# Fitting a helical minibinder to RsfS

How does a small helical protein settle on a surface that is partly oily, partly acidic and partly bare backbone? Nonpolar groups favor burial, while polar groups give up water at a cost unless they find a partner. This is the problem posed by the ribosomal silencing factor RsfS from an Anaerolineae bacterium.

Target sequence: MTTPVQEQKTVAAGAAGAASLTSTELAHKIIDLVEDKQASNITLLDLRQISVLADYFVICTSESDRQTAAIVDSVAMDLKRGGTRPLNPAEGGKGAGWTLLDFADVVLHVFDPTTRQFYNLEELWKDAPVVVKIQ

Starting binder, 74 residues: MESEVKALIEELKKVVKKYAESGGSREYYIELLEVLMKIFKNNPNISEEDKEEIKEIFRESREISREAARKLQQ

Structure prediction before any mutation:
Amino acid sequence: MTTPVQEQKTVAAGAAGAASLTSTELAHKIIDLVEDKQASNITLLDLRQISVLADYFVICTSESDRQTAAIVDSVAMDLKRGGTRPLNPAEGGKGAGWTLLDFADVVLHVFDPTTRQFYNLEELWKDAPVVVKIQ
Amino acid sequence: MESEVKALIEELKKVVKKYAESGGSREYYIELLEVLMKIFKNNPNISEEDKEEIKEIFRESREISREAARKLQQ
């Protein structure tokens, strides 16, 4: 009854059948897109060895709702053009300083500064390697 | 010890299912992360078996969400 699906490792998940991105490539693409929109404190967590929620978290800080919308729209539109869609609508729920885009193997978290400090996802997953850290 | 962790894991299952069925509602995602924080903050010695159960909950949920997203795209 308890079935840990250890044998089905989707290391190249995120690739759709048409020359798609691996989860690692998708994560780095998202990093580039959020950086282009001036997000700060950009952190890429490699969760593959602890594999609780995803292969990677991209975590970044936005200073305003307008900047958050720009970041989210840019990431969603660019990846949609490449055939990758999030599992959740970006406009779900009223923003309390935390917006997420769930691409299954990679999850983008956009926080305002206060909410980022409150949830402190980096501490929750402190055993995950930090692959990228951009101030 | 085991009853508290098992209860939180059962709560996590329910919230993760709500998240998947809602099409990825942010409010349910916030709720599931809050349950995760309770599990790990209140139980620093959580067993590897319970960690694996948590991982499986999320893997199953992602499969549900992928199927739902595929249907919307047709």

All structures and binding changes here come from computer prediction, not measurement. Each variant is built on, and compared with, the best design so far, called the template.

## 1. R26->N

Binder R26 lies in helix 2. The starting design has no reliable docked position, so no contacts can be assigned to it. Is the predicted effect of R26->N on binding an increase, a decrease or no change?

Result: A large increase, and this variant becomes the template. N26 hydrogen-bonds to the backbone of target P89 and L100 and rests against L100. A short, neutral amide probably fits this stretch of backbone better than a long, charged arginine.

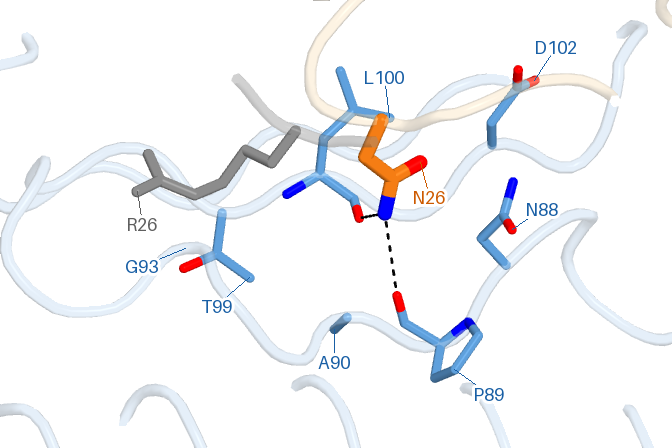
R26->N near target N88, P89 and L100, with the old side chain gray, the new one orange and target residues blue. Throughout, dashed lines are the polar contacts of just the one model drawn; the text follows the consensus of the predictions, so the two can differ.

## 2. S65->R

Binder S65, in helix 3, sits against target A104. Would S65->R be expected to strengthen the grip?

Result: No, the predicted grip weakens. R65 forms a salt bridge with target D102, hydrogen-bonds to the backbone of L53 and A104, and touches L87 and A104. These contacts do not explain the decline, though fitting a large charged group into a serine's space may be costly.

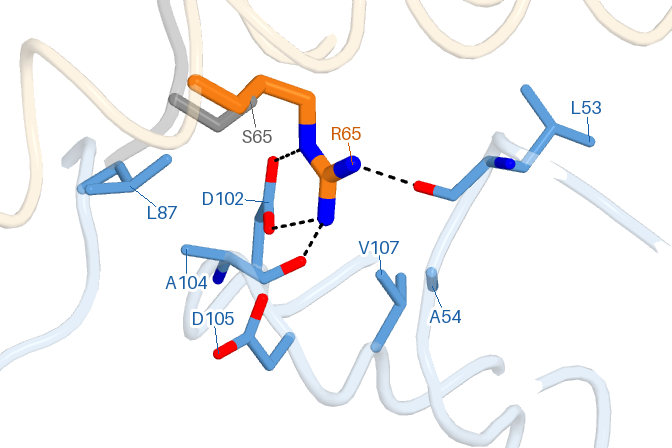
S65->R among target L53, L87, D102 and A104.

## 3. G24->Q and R66->D

Binder G24, in a loop, hydrogen-bonds through its backbone to target N88, and R66 in helix 3 pairs with target D105. Is the variant with G24->Q and R66->D predicted to bind more strongly?

Result: No, it appears to bind far more weakly. Q24 keeps the backbone bond and reaches target L87, but D66 has no stable partner, and packing on target L53, A54 and A104 thins. Placing an acid near D105 is a plausible cause, although neither substitution is tested alone.

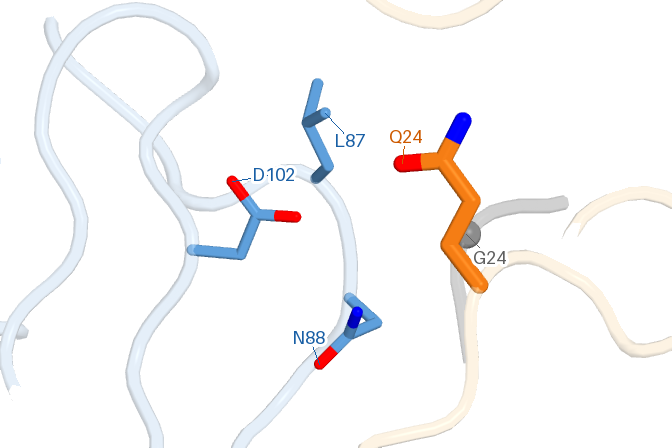
G24->Q beside target L87, N88 and D102.

## 4. G24->H and N26->L

Binder G24 bonds to target N88, and N26 to the backbone of target P89 and L100. With G24->H and N26->L, is binding predicted to be tighter than the template's?

Result: No, less tight. H24 lies against target L87 and N88 and L26 against L100, but the hydrogen bonds at both positions disappear. Nonpolar contact seems a poor replacement for them, though the blame cannot be divided.

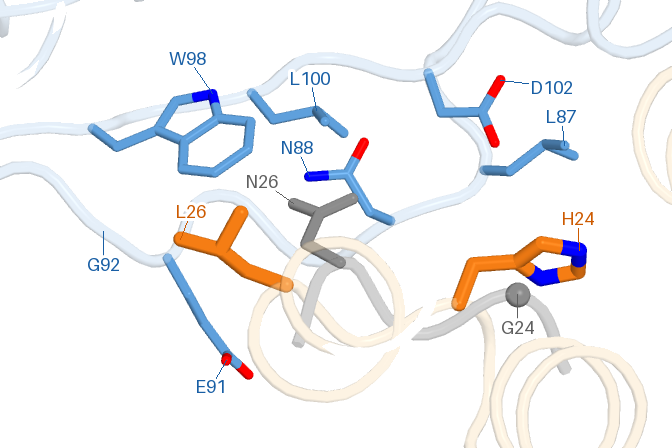
G24->H and N26->L near target L87, N88 and L100.

## 5. Y19->T and L72->D

Binder Y19, in helix 1, hydrogen-bonds to target D102, while L72 in helix 3 leans on target R85 and L87. Classify the predicted effect of Y19->T with L72->D on binding.

Result: Greatly decreased. Neither new residue holds a contact, and the binder shifts. Threonine is probably too short to reach target D102, and aspartate is ill suited to covering L87; either could matter.

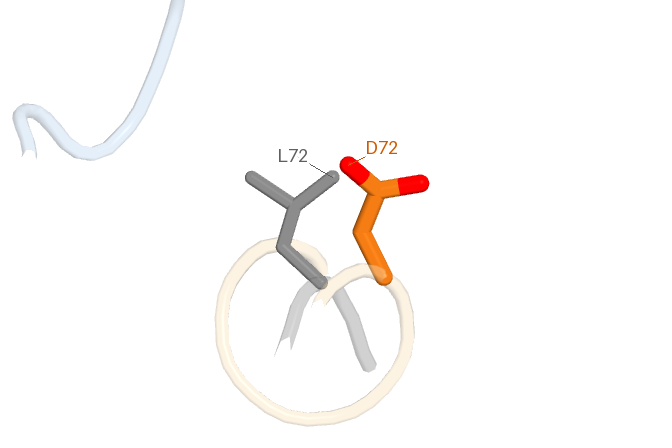
L72->D, with the old binder overlaid on the new pose and no target residue near enough to draw.

## 6. A69->L

Binder A69, in helix 3, only grazes target L87 and A104. Would A69->L strengthen the modelled grip?

Result: No, predicted binding stays roughly where it was, and the template keeps alanine. L69 packs against target P86 and L87, so there seems to be room for it, but the added contact brings no clear benefit.

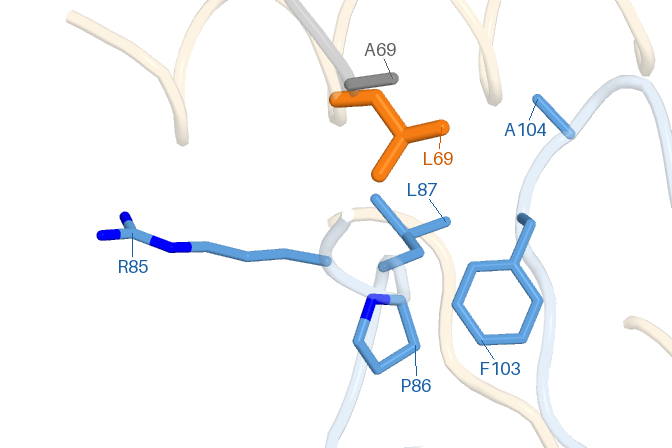
A69->L facing target P86, L87 and A104.

## 7. E27->R and Q73->N

Binder E27, in helix 2, has no lasting target contact, and Q73, late in helix 3, hydrogen-bonds to the backbone of target G83. Is the variant with E27->R and Q73->N predicted to bind more strongly?

Result: Yes, it appears to, and both substitutions enter the template. N73 bonds to the backbone of target R85 instead, while R27 finds no partner. The shorter amide may fit better, or the added positive charge may suit this acidic site from a distance; the two are not separated.

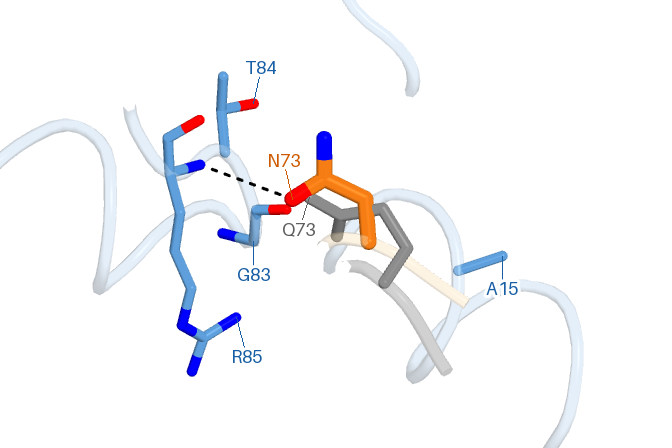
Q73->N alongside target G83, T84 and R85.

## 8. G23->T and N26->L

Binder G23, in the loop, brushes target N88, and N26 bonds to the backbone of target P89 and L100. Do G23->T and N26->L give tighter predicted binding than the template?

Result: No, much less tight. T23 makes only glancing contact, while L26 spreads over target G92, G93, W98 and L100 without hydrogen bonding. Binder G24 also loses its bond to target N88. Leucine's lack of polar groups is a likely factor, but threonine may also distort the loop.

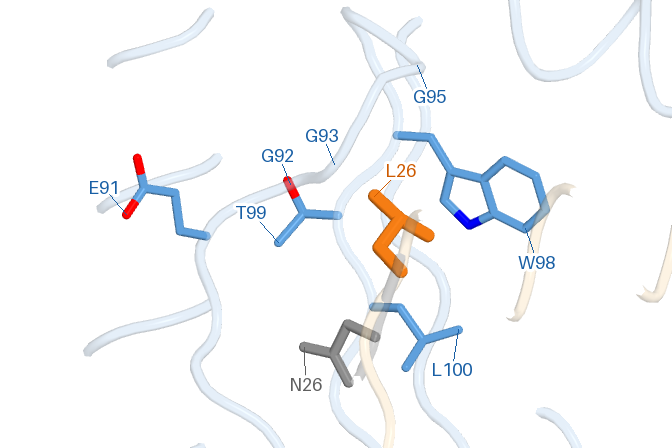
N26->L near target G92, G93, W98 and L100.

## 9. N26->R and R59->E

Binder N26 holds the backbone of target P89 and L100, and R59 in helix 3 rests on target V52. Do N26->R and R59->E increase predicted binding, decrease it or leave it unchanged?

Result: They decrease it sharply. R26 bonds to different backbone groups, at target E91 and W98, E59 loses touch with the target, and binder G24 releases target N88. Together with variant 1, this suggests that the placement of backbone bonds matters, though E59 may contribute too.

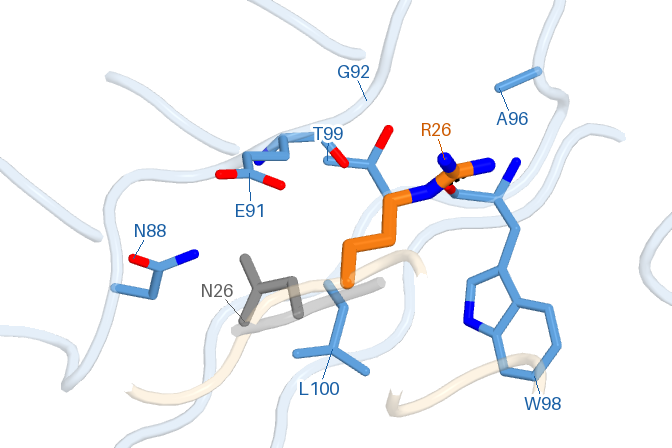
N26->R near target E91, G92, W98 and L100.

## 10. F58->Y

Binder F58, in helix 3, packs against target L53. Would adding a hydroxyl through F58->Y strengthen the predicted grip?

Result: No, it is predicted to weaken. Y58 still meets target L53 and binder R62 gains polar contacts, but binder Y19 loses target D102, and Y29 and L36 lose some packing. The larger, more polar ring may nudge the helices out of place.

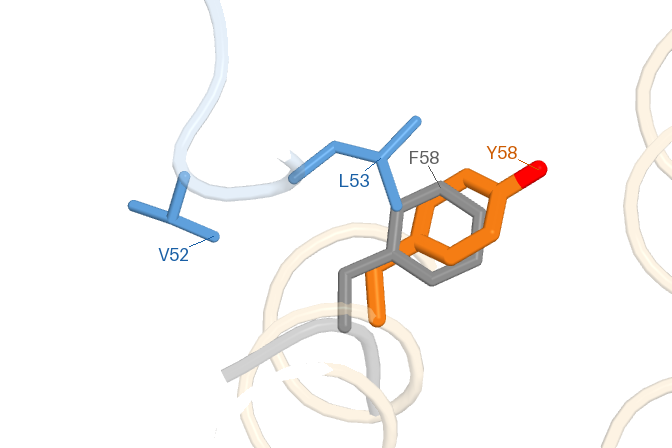
F58->Y next to target V52 and L53.

## 11. F40->Y

Binder F40, in helix 2, lies against target L124. Is the F40->Y variant predicted to bind more strongly?

Result: No, it appears comparable, and F40 stays. Y40 keeps the contact with target L124. The ring probably does the work, with the hydroxyl neither helping nor obstructing.

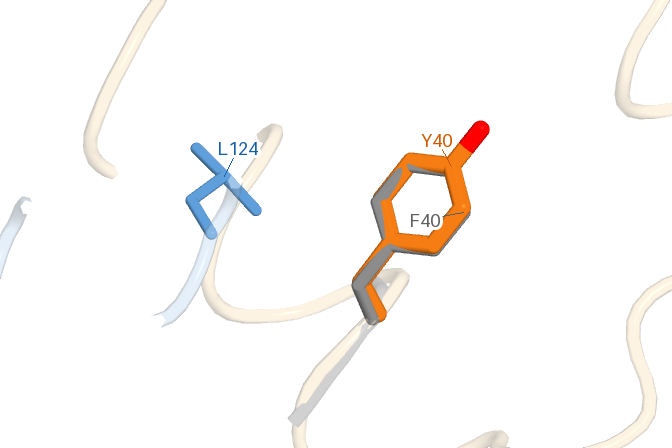
F40->Y beside target L124.

## 12. K55->W and N73->Q

In helix 3, binder K55 skims target V52, and N73 bonds to the backbone of target R85. Is the variant with K55->W and N73->Q expected to bind more tightly than the template?

Result: No, less tightly. W55 reaches target W125, but Q73 hardly meets R85, and contacts with target D102, A54 and A104 are lost elsewhere. The bulky ring, the longer amide or both may be responsible.

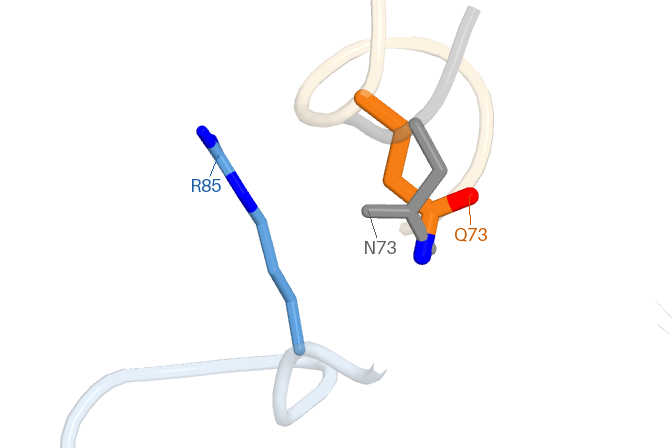
N73->Q near target R85, with the old binder overlaid on the new pose.

## 13. I30->L and L72->F

Binder I30, in helix 2, packs against target W98 and L100, and L72 against target L87. Classify the predicted effect of I30->L with L72->F on binding.

Result: Greatly decreased. The binder no longer docks reliably, so there are no new contacts to read. Both substitutions remain nonpolar, which suggests that shape matters at one or both positions.

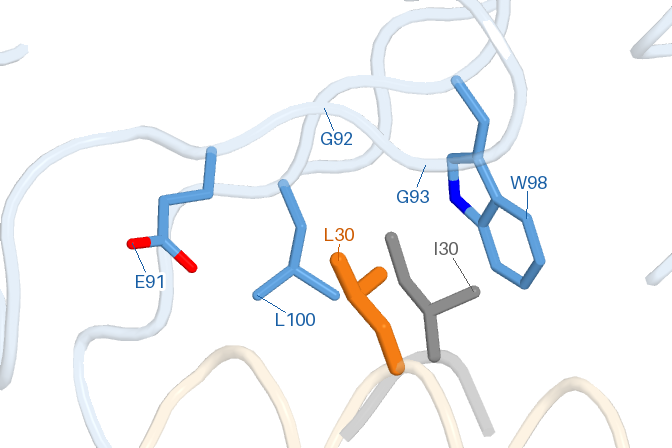
I30->L near target G93, W98 and L100.

## 14. R62->L

Binder R62, in helix 3, forms salt bridges with target D55 and D105, hydrogen-bonds to the backbone of V52, and lies along L53 and A54. Would R62->L strengthen the computed grip?

Result: No, the computed grip weakens. L62 retains only the packing on target L53, and binder S65 and A68 lose contacts too. Leucine offers nothing to the acids or backbone, which probably explains the drop.

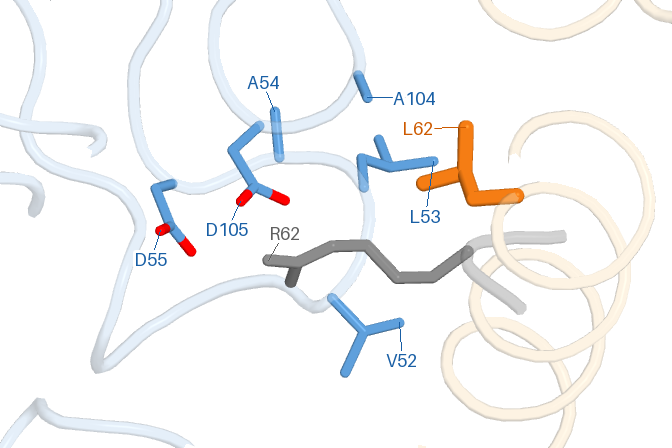
R62->L among target V52, L53, D55 and D105.

## 15. N26->K

Binder N26 rests on target L100 and bonds to the backbone there and at P89. Is the N26->K variant predicted to bind more strongly?

Result: No, it appears to bind far more weakly. K26 touches target E91 and L100 but makes no backbone bonds, and binder I30 and M37 lose some packing. This lone substitution supports the inference that the position needs a compact amide.

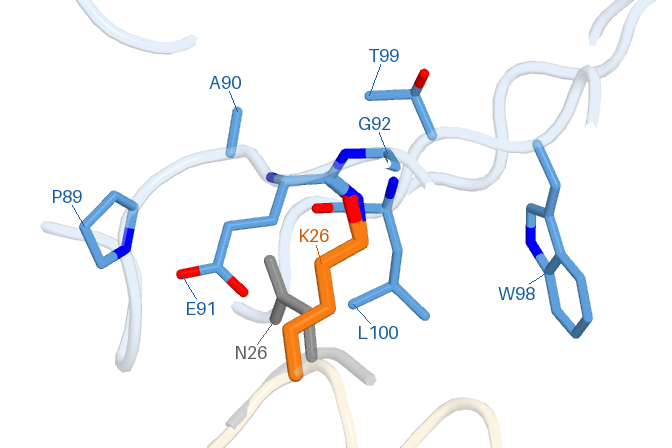
N26->K near target P89, E91 and L100.

## 16. R62->K

Binder R62 links target D55, D105 and the V52 backbone. Does R62->K, which keeps the charge, give tighter predicted binding than the template?

Result: No, less tight. K62 packs along target V52, L53 and A54 and pairs with D55, but misses D105 and the backbone bond. Arginine's broad guanidinium group can apparently serve more partners than lysine's amine.

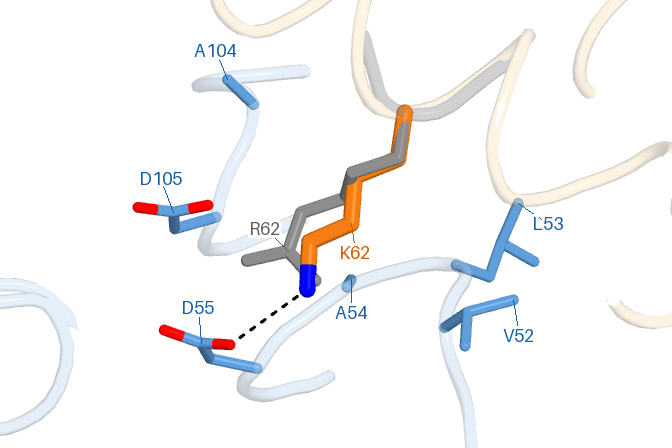
R62->K among target V52, A54, D55 and D105.

## 17. A69->M

Binder A69 makes only light contact with target L87 and A104. Is predicted binding increased, decreased or unchanged by A69->M?

Result: Essentially unchanged, so the template stands. M69 settles against target L87, F103 and A104. As in variant 6, the space seems to accept a larger nonpolar group without rewarding that change alone.

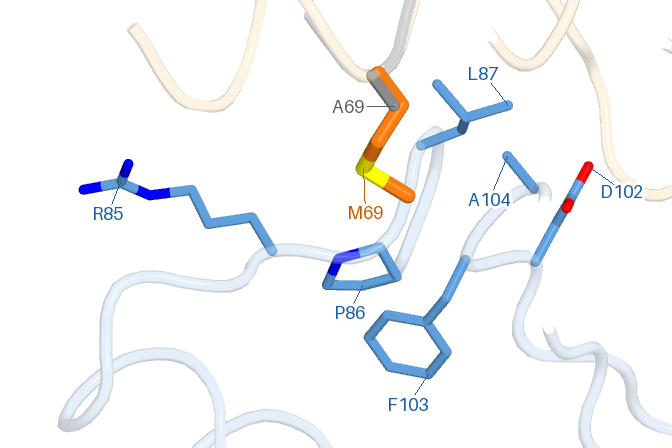
A69->M facing target L87, F103 and A104.

## 18. N73->L

Binder N73 hydrogen-bonds to the backbone of target R85. Would N73->L be expected to strengthen the grip?

Result: No, the predicted grip weakens. L73 merely brushes target G83. Leucine is similar in size but cannot hydrogen-bond through its side chain, so the amide probably contributes in this template.

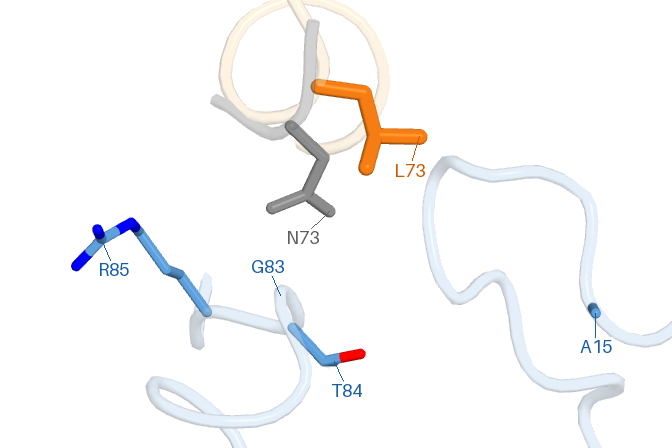
N73->L alongside target G83, T84 and R85.

## 19. F58->A and A69->L

Binder F58 packs against target L53, and A69 grazes target L87 and A104. Is the variant with F58->A and A69->L predicted to bind more strongly?

Result: Yes, it appears to, and both substitutions are kept. A58 still touches target L53, and L69 covers P86, L87, F103 and A104. Binder S25 and S65 gain hydrogen bonds to target E91 and D102, respectively, while L36 loses packing. Removing the ring may let helix 3 seat differently, which fits the decline with tyrosine. A69->L alone makes little difference on an earlier template, but F58->A is never tested alone, so the gain belongs to the pair.

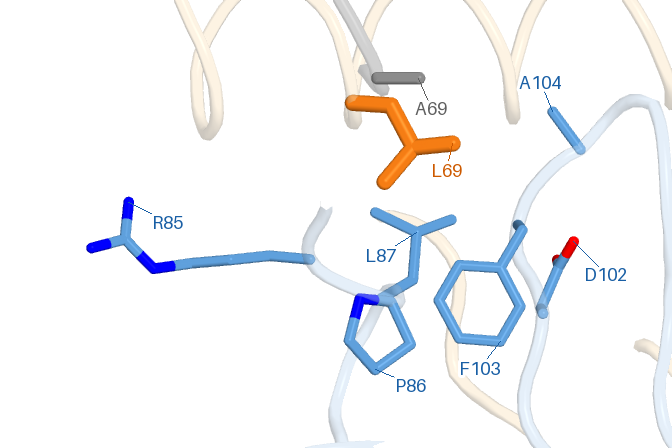
A69->L facing target P86, L87, F103 and A104.

## What the target asks of a binder

The best design is variant 19, carrying R26->N, E27->R, F58->A, A69->L and Q73->N. It docks confidently and is predicted to bind far better than the start.

Final sequence: MESEVKALIEELKKVVKKYAESGGSNRYYIELLEVLMKIFKNNPNISEEDKEEIKEIARESREISREALRKLNQ

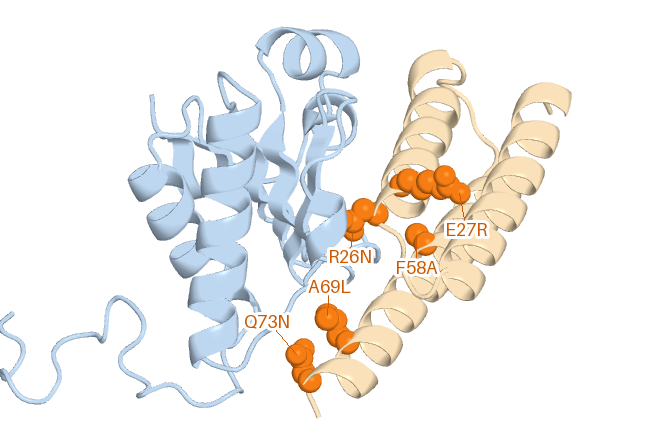
The final complex, with the target pale blue, the binder pale orange and the side chains that differ from the start as orange spheres.

The predictions favor a short amide at binder position 26, where N26 finally bonds to the backbone of target N88 and L100. Around it, binder G24, S25 and Y19 hydrogen-bond to target N88, E91 and D102, respectively. Along helix 2, Y29, I30, L33, M37 and F40 cover a nonpolar patch including target F57, W98, L100, L121 and L124, although most of these positions go untested.

On helix 3, the predictions favor arginine at 62 to span target D55 and D105, with R66 also meeting D105 and a small polar residue at 65. Alanine at 58 works well alongside leucine at 69. Asparagine outperforms leucine at 73, though it shows no steady contact in the final model.

They disfavor long basic residues at 26, tyrosine at 58, leucine or lysine at 62 and arginine at 65. Leucine at 26 and acids at 59, 66 or 72 also look risky, on evidence from paired substitutions only. Throughout, well-placed polar groups and a comfortable fit appear to matter more than simply adding contact.